Engineer: The target is the IS66 family transposase OrfD from Oleiphilus messinensis, possibly just one domain of it. Its sequence is: MADKKAYQEWKTKAEQVRQISSDKKLARWQKAHLAGKALMGIDLNGLQSKHRRKFLNTISQINRILANYQLDSFDDYQKISEDELSEIIRLLKALTPP

The starting antibody Fv, numbered sequentially along each chain, is: VH: QVHLQQSGAELMKPGASVKISCKATGYTLTDYKNEWVKQRPGHGLEWLGEIDPETGITHYNEKFKGKATFTTDTSSNTAYMQLSSLTSEDSAVYYCSRRSPTSFDDYWGQGTSVTVSS VL: DIVMTQATPSIPVTPGESVSISCRSNKSVSQIFGLYLLYWFLQRPGQSPRLLIFRVSNRASGVPDRFSGSGSGTAFTLRISRVEAADVGIYFCLQRDDGIATFGAGTKLELK

Backbone model:
Amino acid sequence: MADKKAYQEWKTKAEQVRQISSDKKLARWQKAHLAGKALMGIDLNGLQSKHRRKFLNTISQINRILANYQLDSFDDYQKISEDELSEIIRLLKALTPP
Amino acid sequence: QVHLQQSGAELMKPGASVKISCKATGYTLTDYKNEWVKQRPGHGLEWLGEIDPETGITHYNEKFKGKATFTTDTSSNTAYMQLSSLTSEDSAVYYCSRRSPTSFDDYWGQGTSVTVSS
Amino acid sequence: DIVMTQATPSIPVTPGESVSISCRSNKSVSQIFGLYLLYWFLQRPGQSPRLLIFRVSNRASGVPDRFSGSGSGTAFTLRISRVEAADVGIYFCLQRDDGIATFGAGTKLELK
């Protein structure tokens, strides 16, 4: 069943993603890493099935991009192409709560 | 062809230091991270750490901080590892390897045997 | 500190058999967007190690499709179908966490 705490956390993290994405002091690779890290902490079990699926579908799309890379530290994000970084950031920004 | 050539075997006294080289051919050293791995008989593989030659950023296995030091020389396309204050526990084969966040290949040197005798 | 355990130090096999090698951790292996940073290496006798599998289930270049990986969380498996003589050696799992790596103790695959 739905958990108000999980949706509140999602709202908080989505705002963090927007702030990270618009921070002009951050390079695009830093934005992708930090925004992804912010969203990974959300307890998906507290979400309704439809909203959990939206999360998982977005993560799956990002993972298809990342599957082409051996990422093992955050500075490895510097090796991802700018076009792919832009797509990751776009996908994370689109992951908004209801 | 990509190749990592390590320096030859070393016979060392306790308390000494040794510097092992890992010369890269077929690619530019600064394009890839360099890693170091230790293998003692009966102890399997131990990851010592890594260096990104482009940035100089290093990550060390905490167990080997102060023991191992990684450096690179971009003009000779060579990575180095120095082991300090040698003891018998440092007797092992040491490998260098190339890792890349954008490649599915890994390449390893042939290993360098270090023997510390009393 | 994360500890990677390969509970079986040696597995005898007959050519043509399938075998599974286990790797477990004392806490969840680090992940990027659900991709666990769990790797498998093979060291054949007298040779340097070679990457077989990256991020649980992805084969490295030149690795035959009879090698496959699976798992999540704290438990991971390397499966080798139709074992060949060239598969003899020691198999190591490795995890990575923000630039730091840890090997398992290894599992030796031997022909009977």
């Amino acid at each position: 069943m739905a958990d108000k705490k999980a949706y509140q956390e999602w709202k908080t993290k989505a705002e963090q993603v927007r702030q990270i994405s618009s921070d002009k002091k951050l390079a695009r690779w830093q934005k992708a890493h930090l925004a992804g890290k912010a969203l990974m902490g959300i307890d998906l079990n507290g979400l309704q099935s439809k909203h959990r699926r939206k999360f998982l579908n977005t993560i799956s799309q990002i993972n298809r991009i990342l599957a082409n890379y051996q990422l093992d530290s955050f500075d490895d994000y510097q090796k991802i192409s700018e076009d792919e970084l832009s797509e990751i950031i776009r996908l994370l920004k689109a992951l908004t709560p209801p | 062809q990509v190749h990592l050539q390590q320096s030859g075997a070393e016979l060392m006294k306790p308390g000494a230091s040794v510097k092992i080289s890992c010369k890269a051919t077929g690619y530019t050293l600064t394009d890839y991270k360099n890693e170091w791995v230790k293998q003692r008989p009966g102890h399997g593989l131990e990851w010592l750490g890594e260096i990104d030659p482009e940035t100089g950023i290093t990550h060390y296995n905490e167990k080997f901080k102060g023991k191992a030091t990684f450096t690179t020389d971009t003009s000779s396309n060579t990575a180095y590892m120095q082991l300090s204050s040698l003891t018998s526990e440092d007797s092992a084969v040491y490998y260098c390897s190339r890792r890349s966040p954008t490649s599915f290949d890994d390449y390893w040197g042939q290993g360098t045997s270090v023997t510390v005798s009393s | 500190d994360i500890v990677m355990t390969q509970a079986t130090p040696s597995i005898p096999v007959t050519p043509g058999e399938s075998v599974s090698i286990s790797c477990r951790s004392n806490k969840s292996v680090s992940q990027i967007f659900g991709l666990y940073l769990l790797y498998w290496f093979l060291q054949r006798p007298g040779q340097s190690p070679r990457l077989l599998i990256f991020r649980v289930s992805n084969r490295a270049s030149g690795v035959p499709d009879r090698f496959s990986g699976s798992g999540s969380g704290t438990a991971f498996t390397l499966r080798i179908s139709r074992v060949e003589a060239a598969d003899v050696g020691i198999y190591f799992c490795l995890q990575r966490d923000d630039g730091i790596a840890t090997f398992g103790a290894g599992t030796k695959l031997e022909l009977k």

Where is the site?

Analyst: It centres on the target's loop from Ala67 to Ser73, with neighbouring helices supplying hydrophobic residues such as Met40, Ile62 and Leu66, and charged ones such as Asp76 and Lys79. Every structure and binding outcome here is a computed prediction, not a measurement.

Engineer: Heavy-chain Thr102 rests against the target's Tyr69, and light-chain Leu35 against its Asn63. Do heavy-chain T102F and light-chain L35H together compromise binding?

Analyst: Yes, predicted binding falls below the starting design's, and no reliable pose emerges. Either new ring may fit poorly.

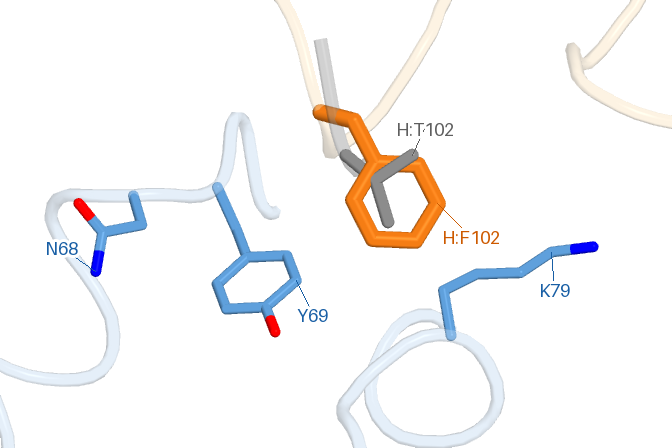
Heavy-chain T102F near the target's Asn68, Tyr69 and Lys79, with the old side chain gray, the new one orange and target residues blue. In every panel, a dashed line is a polar contact in that particular model; the text goes by what most predictions agree on, which may be fewer bonds.

Engineer: Light-chain Ile32 touches the target's Leu71, while light-chain Phe33 nestles among its Gly36, Met40, Ile62, Leu66 and Leu92. Would you expect I32T with F33N to loosen the hold?

Analyst: Yes, the modelled hold loosens and the placement becomes uncertain. Polar side chains probably suit this greasy patch badly.

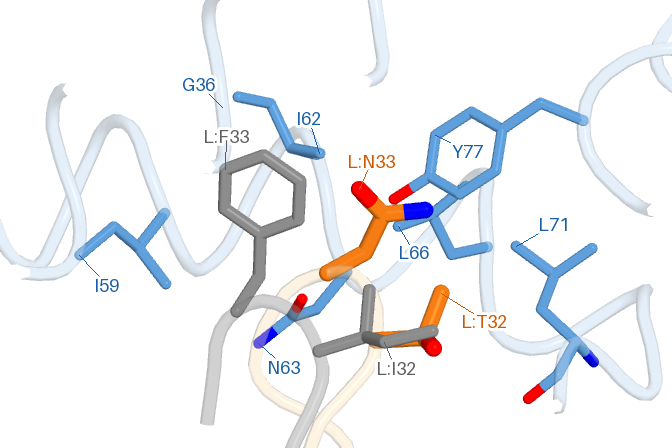
Light-chain F33N and I32T overlaid on the earlier pose, near target Ile62, Leu66 and Leu71.

Engineer: Light-chain Arg55 hydrogen-bonds to the target's backbone at Ala67 and Tyr69. True or false: light-chain R55K plus F33K, at that same phenylalanine, makes a weaker binder.

Analyst: True, as predicted, with no dependable pose. Lys33 would bring charge into a hydrophobic patch, and Lys55 has fewer hydrogen-bond donors than arginine. Either could matter.

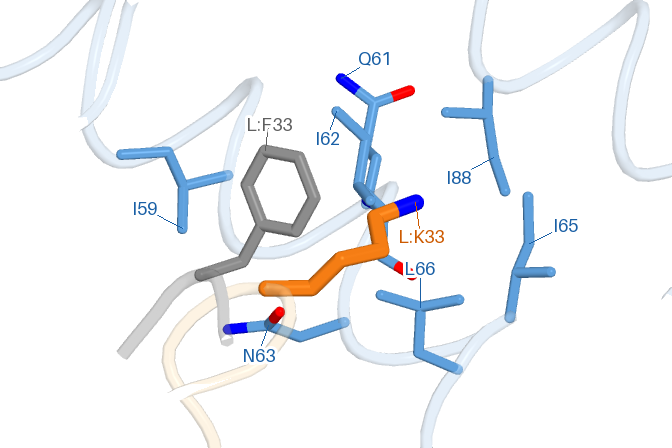
Light-chain F33K overlaid on the earlier pose, near target Ile59, Ile62 and Leu66.

Engineer: Light-chain framework Phe54 grazes the target's Gln70. Does light-chain F54I, paired with F33G at the hydrophobic patch, improve or worsen binding?

Analyst: It worsens predicted binding and leaves the docking unresolved. Every design that removes Phe33 falls behind, suggesting the ring is an anchor, though each carries a second mutation.

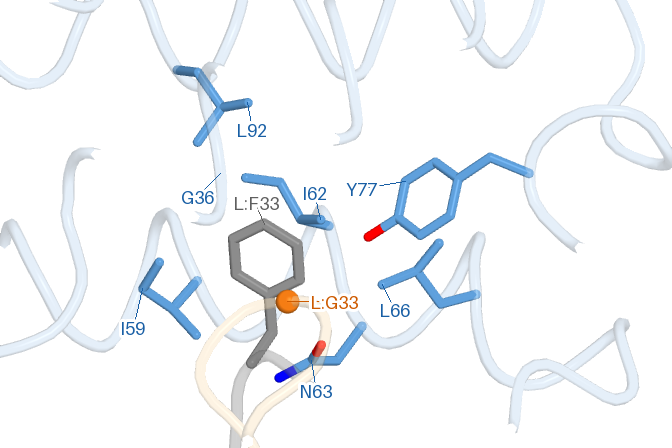
Light-chain F33G near target Gly36, Ile62, Leu66 and Leu92.

Engineer: Heavy-chain Pro101 lies against the target's Asp76 and Lys79 and bonds backbone to backbone with Gln70. Light-chain Gly34 brushes the target's Met40. Explain what heavy-chain P101G with light-chain G34E does.

Analyst: It is predicted to impair binding, with no trustworthy pose. Glycine may slacken the heavy-chain loop, or glutamate may crowd the hydrophobic patch.

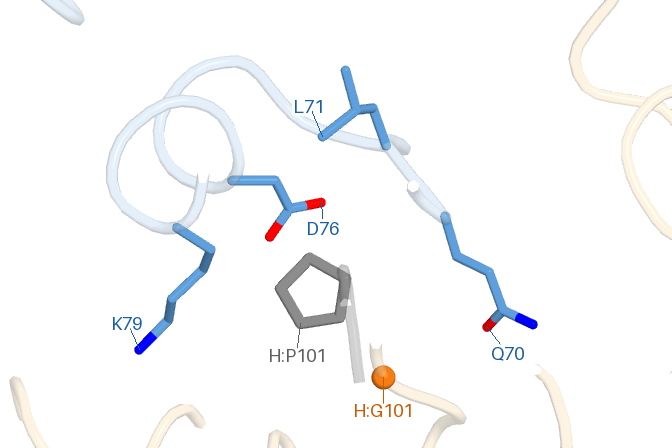
Heavy-chain P101G overlaid on the earlier pose, near target Gln70, Asp76 and Lys79.

Engineer: Back to heavy-chain Thr102, beside the target's Tyr69. How does T102K alone stack up against the starting design?

Analyst: Far ahead in the prediction, so it becomes the current lead. Lys102 still leans on Tyr69, so the contacts don't explain the gain. Its long, flexible chain may fit better, or its charge may complement the nearby target aspartates.

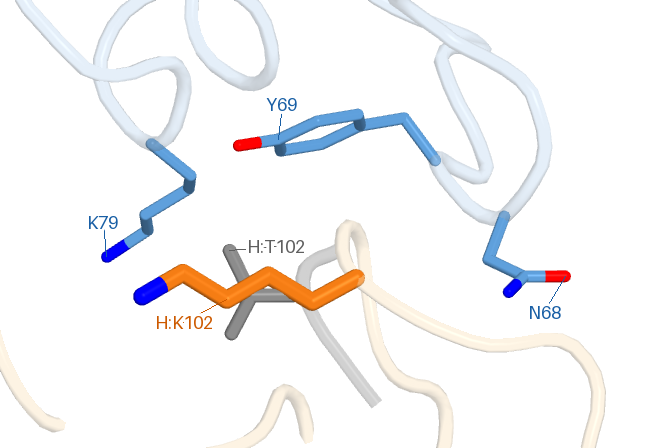
Heavy-chain T102K near target Asn68, Tyr69 and Lys79.

Engineer: Light-chain Arg96 presses against the target's Asp72 and forms a salt bridge with it. Does R96K compromise binding relative to the current lead?

Analyst: Yes, computed binding drops. Yet Lys96 keeps both contacts, and light-chain Arg55 gains a hydrogen bond to the target's Leu66 backbone. The cause is unclear, though arginine's forked tip may grip a carboxylate better.

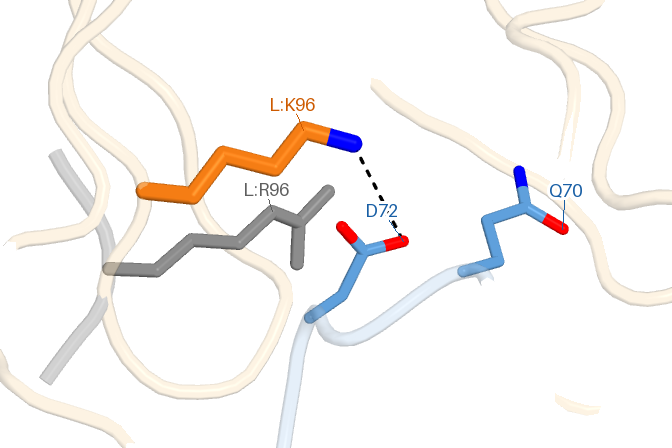
Light-chain R96K near target Gln70 and Asp72.

Engineer: Heavy-chain Lys102 sits on the target's Tyr69. Would K102V loosen the hold?

Analyst: Yes, it is expected to loosen. Val102 only skims the target's Ala67 and Asn68, and the pose shifts. Light-chain Ile32 and Phe33 gain packing, but heavy-chain Asp52 and Glu54 lose their salt bridges to the target's Lys79. Short, branched side chains seem to serve less well here than lysine.

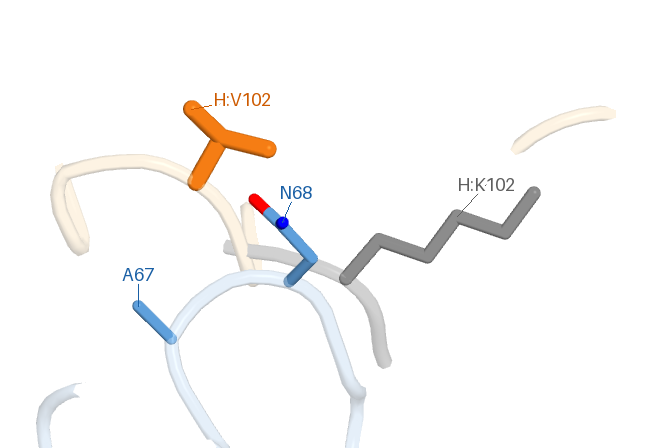
Heavy-chain K102V near target Ala67 and Asn68, with the earlier binder superimposed.

Engineer: Heavy-chain Glu54 pairs with the target's Lys79, and light-chain Gly99 bonds backbone to backbone with its Asp72. True or false: heavy-chain E54Y with light-chain G99R weakens binding.

Analyst: True, it is predicted to be far weaker, without a credible pose. Tyrosine cannot make that salt bridge, and arginine may not fit where glycine approaches so closely.

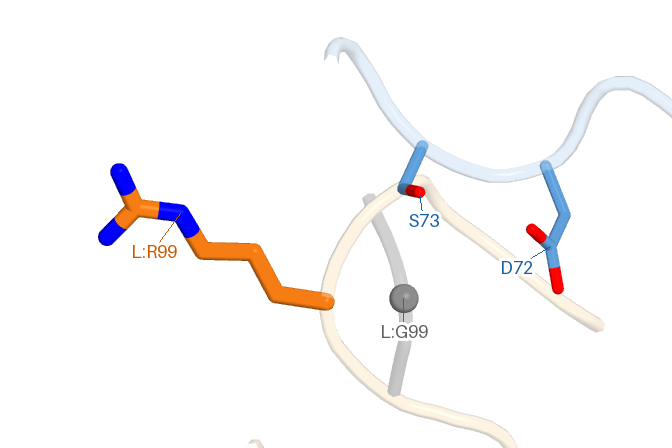
Light-chain G99R overlaid on the earlier pose, near target Asp72 and Ser73.

Engineer: Light-chain Tyr39 makes faint contact with the target's Gln70. Can you tell me whether Y39W improves or worsens binding?

Analyst: It worsens modelled binding. Trp39 just brushes the target's Gln70 and Leu71, so the larger ring adds little, but the contacts offer no clear cause.

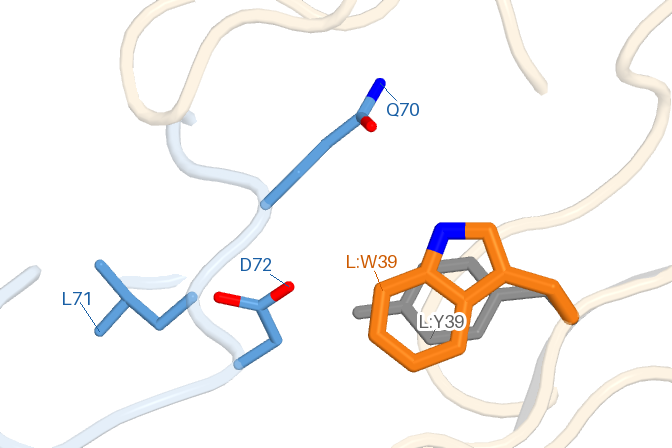
Light-chain Y39W near target Gln70, Leu71 and Asp72, with the earlier binder superimposed.

Engineer: Heavy-chain Leu29 has no consistent target contact, and light-chain Ile32 meets the target's Leu71. What does heavy-chain L29F with light-chain I32V do?

Analyst: It enhances predicted binding, and both mutations join the current lead. Phe29 also lacks steady contact, Val32 stays on Leu71, and heavy-chain His59 gains a hydrogen bond to the target's Asp75. The loops may settle differently, but neither mutation can take sole credit.

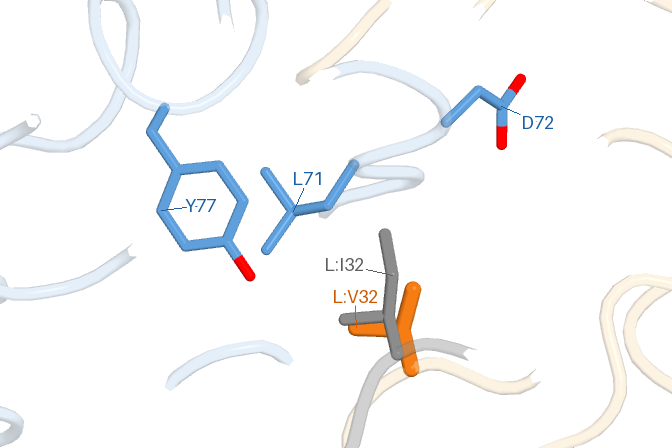
Light-chain I32V near target Leu71, Asp72 and Tyr77.

Engineer: Heavy-chain Pro101 still contacts the target's Gln70, Asp76 and Lys79. How does P101R compare with the current lead?

Analyst: Far behind, by prediction. Arg101 keeps the Gln70 backbone bond but loses the Asp76 packing and puts positive charge beside Lys79. Heavy-chain His59, Ser100 and Lys102 each lose a contact too. Repulsion and the loss of proline's rigidity are plausible causes.

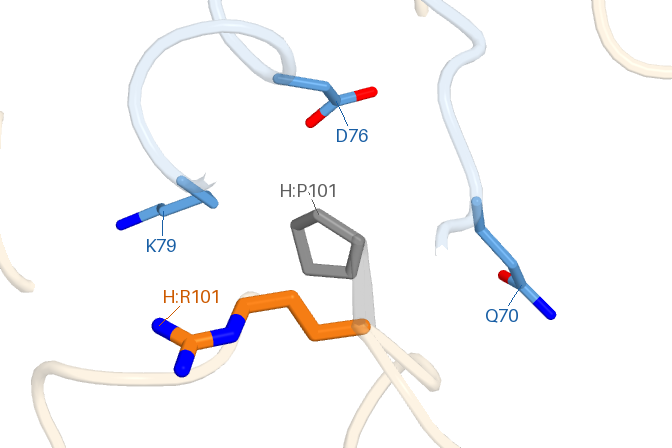
Heavy-chain P101R near target Gln70, Asp76 and Lys79.

Engineer: Light-chain Arg55 now hydrogen-bonds to the target's Tyr69 backbone, and light-chain Gly99 to its Asp72 backbone. Does R55D with G99R compromise binding?

Analyst: Yes, severely in the prediction, and no convincing pose remains. Aspartate cannot replace arginine's hydrogen-bond donors. G99R also features in another large loss, but is never tested alone.

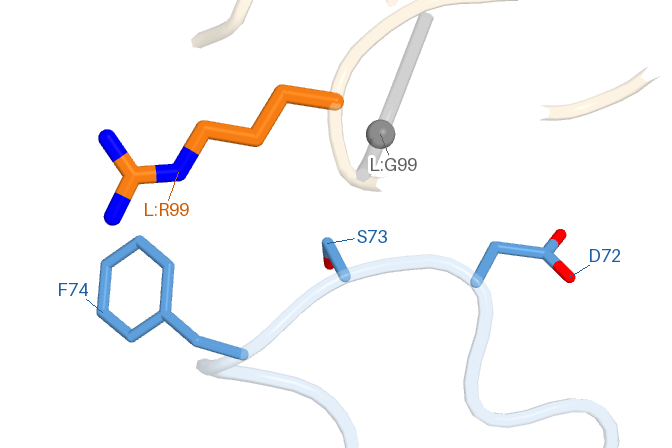
Light-chain G99R overlaid on the earlier pose, near target Asp72, Ser73 and Phe74.

Engineer: Light-chain Asp98 hydrogen-bonds to the target's backbone at Asp72 and Phe74. Would you expect D98S to loosen the hold?

Analyst: Yes, the computed hold loosens greatly. Ser98 keeps the backbone-to-backbone bond with Asp72 but loses the bond to Phe74. Serine is probably too short to stand in for the carboxylate.

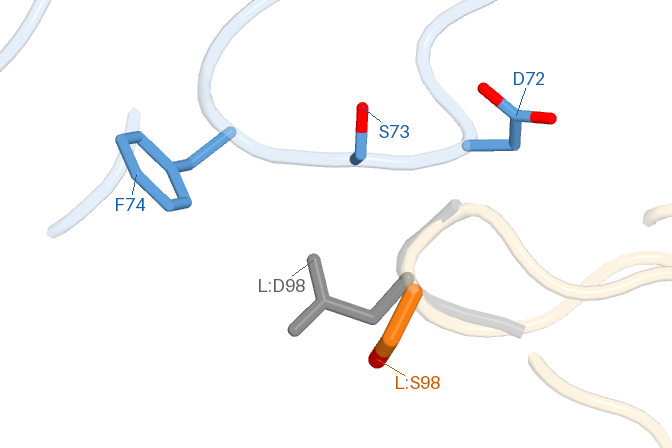
Light-chain D98S near target Asp72, Ser73 and Phe74.

Engineer: Heavy-chain Phe104 covers the target's Asn68, Tyr69 and Gln70, while light-chain Tyr39 grazes its Gln70 and Asp72. True or false: heavy-chain F104L with light-chain Y39M makes a weaker binder.

Analyst: True, predicted binding is much weaker and the pose is uncertain. Both mutations remove rings that may support the target's loop, and their effects can't be separated.

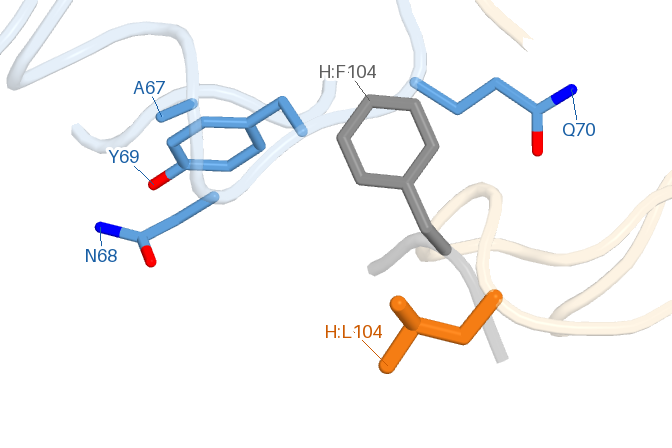
Heavy-chain F104L near target Asn68, Tyr69 and Gln70.

Engineer: Take that same Phe104, and light-chain Leu35 against the target's Asn63. Does heavy-chain F104W with light-chain L35Q improve or worsen binding?

Analyst: It improves predicted binding and becomes the current lead. Trp104 lies on the target's Gln70 and hydrogen-bonds to its Ala67 backbone, Gln35 hydrogen-bonds to Asn63, and light-chain Arg55 gains a salt bridge with the target's Asp72. Both new side chains offer polar groups their predecessors lack, so either or both may help.

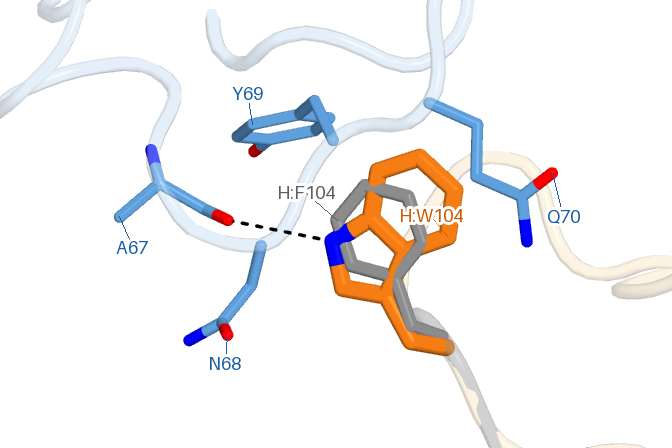
Heavy-chain F104W near target Ala67, Asn68, Tyr69 and Gln70.

Engineer: Heavy-chain Trp104 holds the target's Ala67 and Gln70, and light-chain Gly99 its Asp72 backbone. Explain what heavy-chain W104V with light-chain G99S does.

Analyst: It sharply impairs modelled binding. Both new residues make only glancing contacts, and their predecessors' hydrogen bonds disappear. Heavy-chain Arg99 and Ser100 and light-chain Arg55 also lose their bonds to Gln70. The lost ring, the added bulk at glycine, or both may unseat the target's loop.

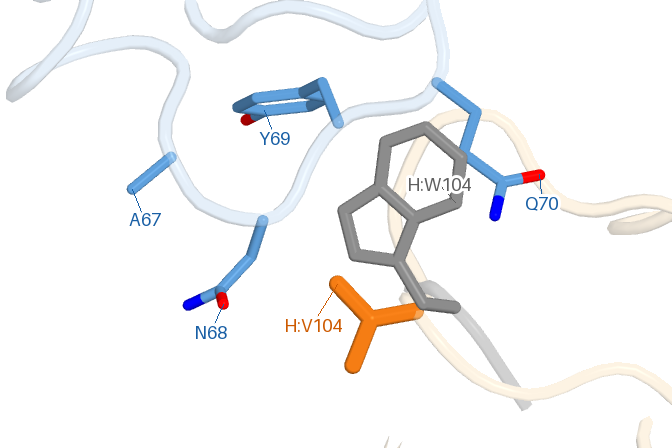
Heavy-chain W104V near target Ala67, Asn68, Tyr69 and Gln70.

Engineer: Which design is best overall?

Analyst: The one carrying heavy-chain L29F, T102K and F104W with light-chain I32V and L35Q. Its predicted binding is far better than the starting design's, and its interface is modelled with confidence. Its sequence is: VH: QVHLQQSGAELMKPGASVKISCKATGYTFTDYKNEWVKQRPGHGLEWLGEIDPETGITHYNEKFKGKATFTTDTSSNTAYMQLSSLTSEDSAVYYCSRRSPKSWDDYWGQGTSVTVSS VL: DIVMTQATPSIPVTPGESVSISCRSNKSVSQVFGQYLLYWFLQRPGQSPRLLIFRVSNRASGVPDRFSGSGSGTAFTLRISRVEAADVGIYFCLQRDDGIATFGAGTKLELK

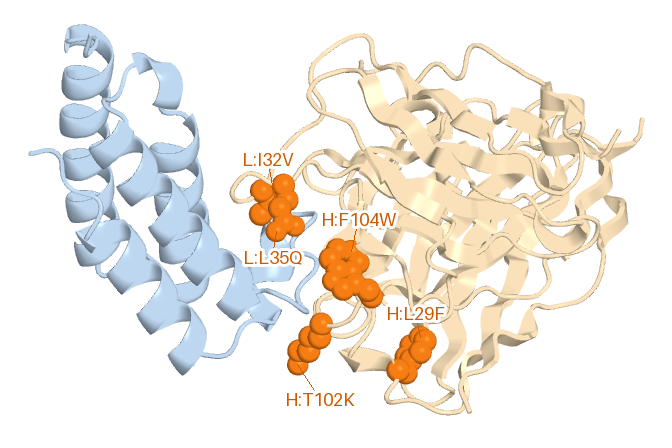
The whole final complex, with the target pale blue, the binder pale orange and side chains that differ from the start as orange spheres.

Engineer: So what does this target want from a binder?

Analyst: The predictions favor a close, hydrogen-bonded grip on its central loop. Around the target's Asp72, they favor arginines at heavy-chain 99 and light-chain 55 and 96, with light-chain Asp98 and Gly99 bonding to the target's backbone. Along its Ala67 to Gln70 stretch, they favor heavy-chain Pro101, a long lysine at 102 and a large aromatic at 104, while heavy-chain Asp52 and Glu54 pair with the target's Lys79. On the light chain, they favor Phe33 in the hydrophobic patch, a small hydrophobic residue at 32, tyrosine at 39 and glutamine at 35 facing the target's Asn63.

The single mutations argue against arginine at heavy-chain 101, valine at heavy-chain 102, and light-chain R96K, D98S and Y39W. Less certainly, because the evidence comes from paired mutations, the predictions discourage polar residues or glycine at light-chain 33, any side chain at light-chain 99, and losing the ring at heavy-chain 104.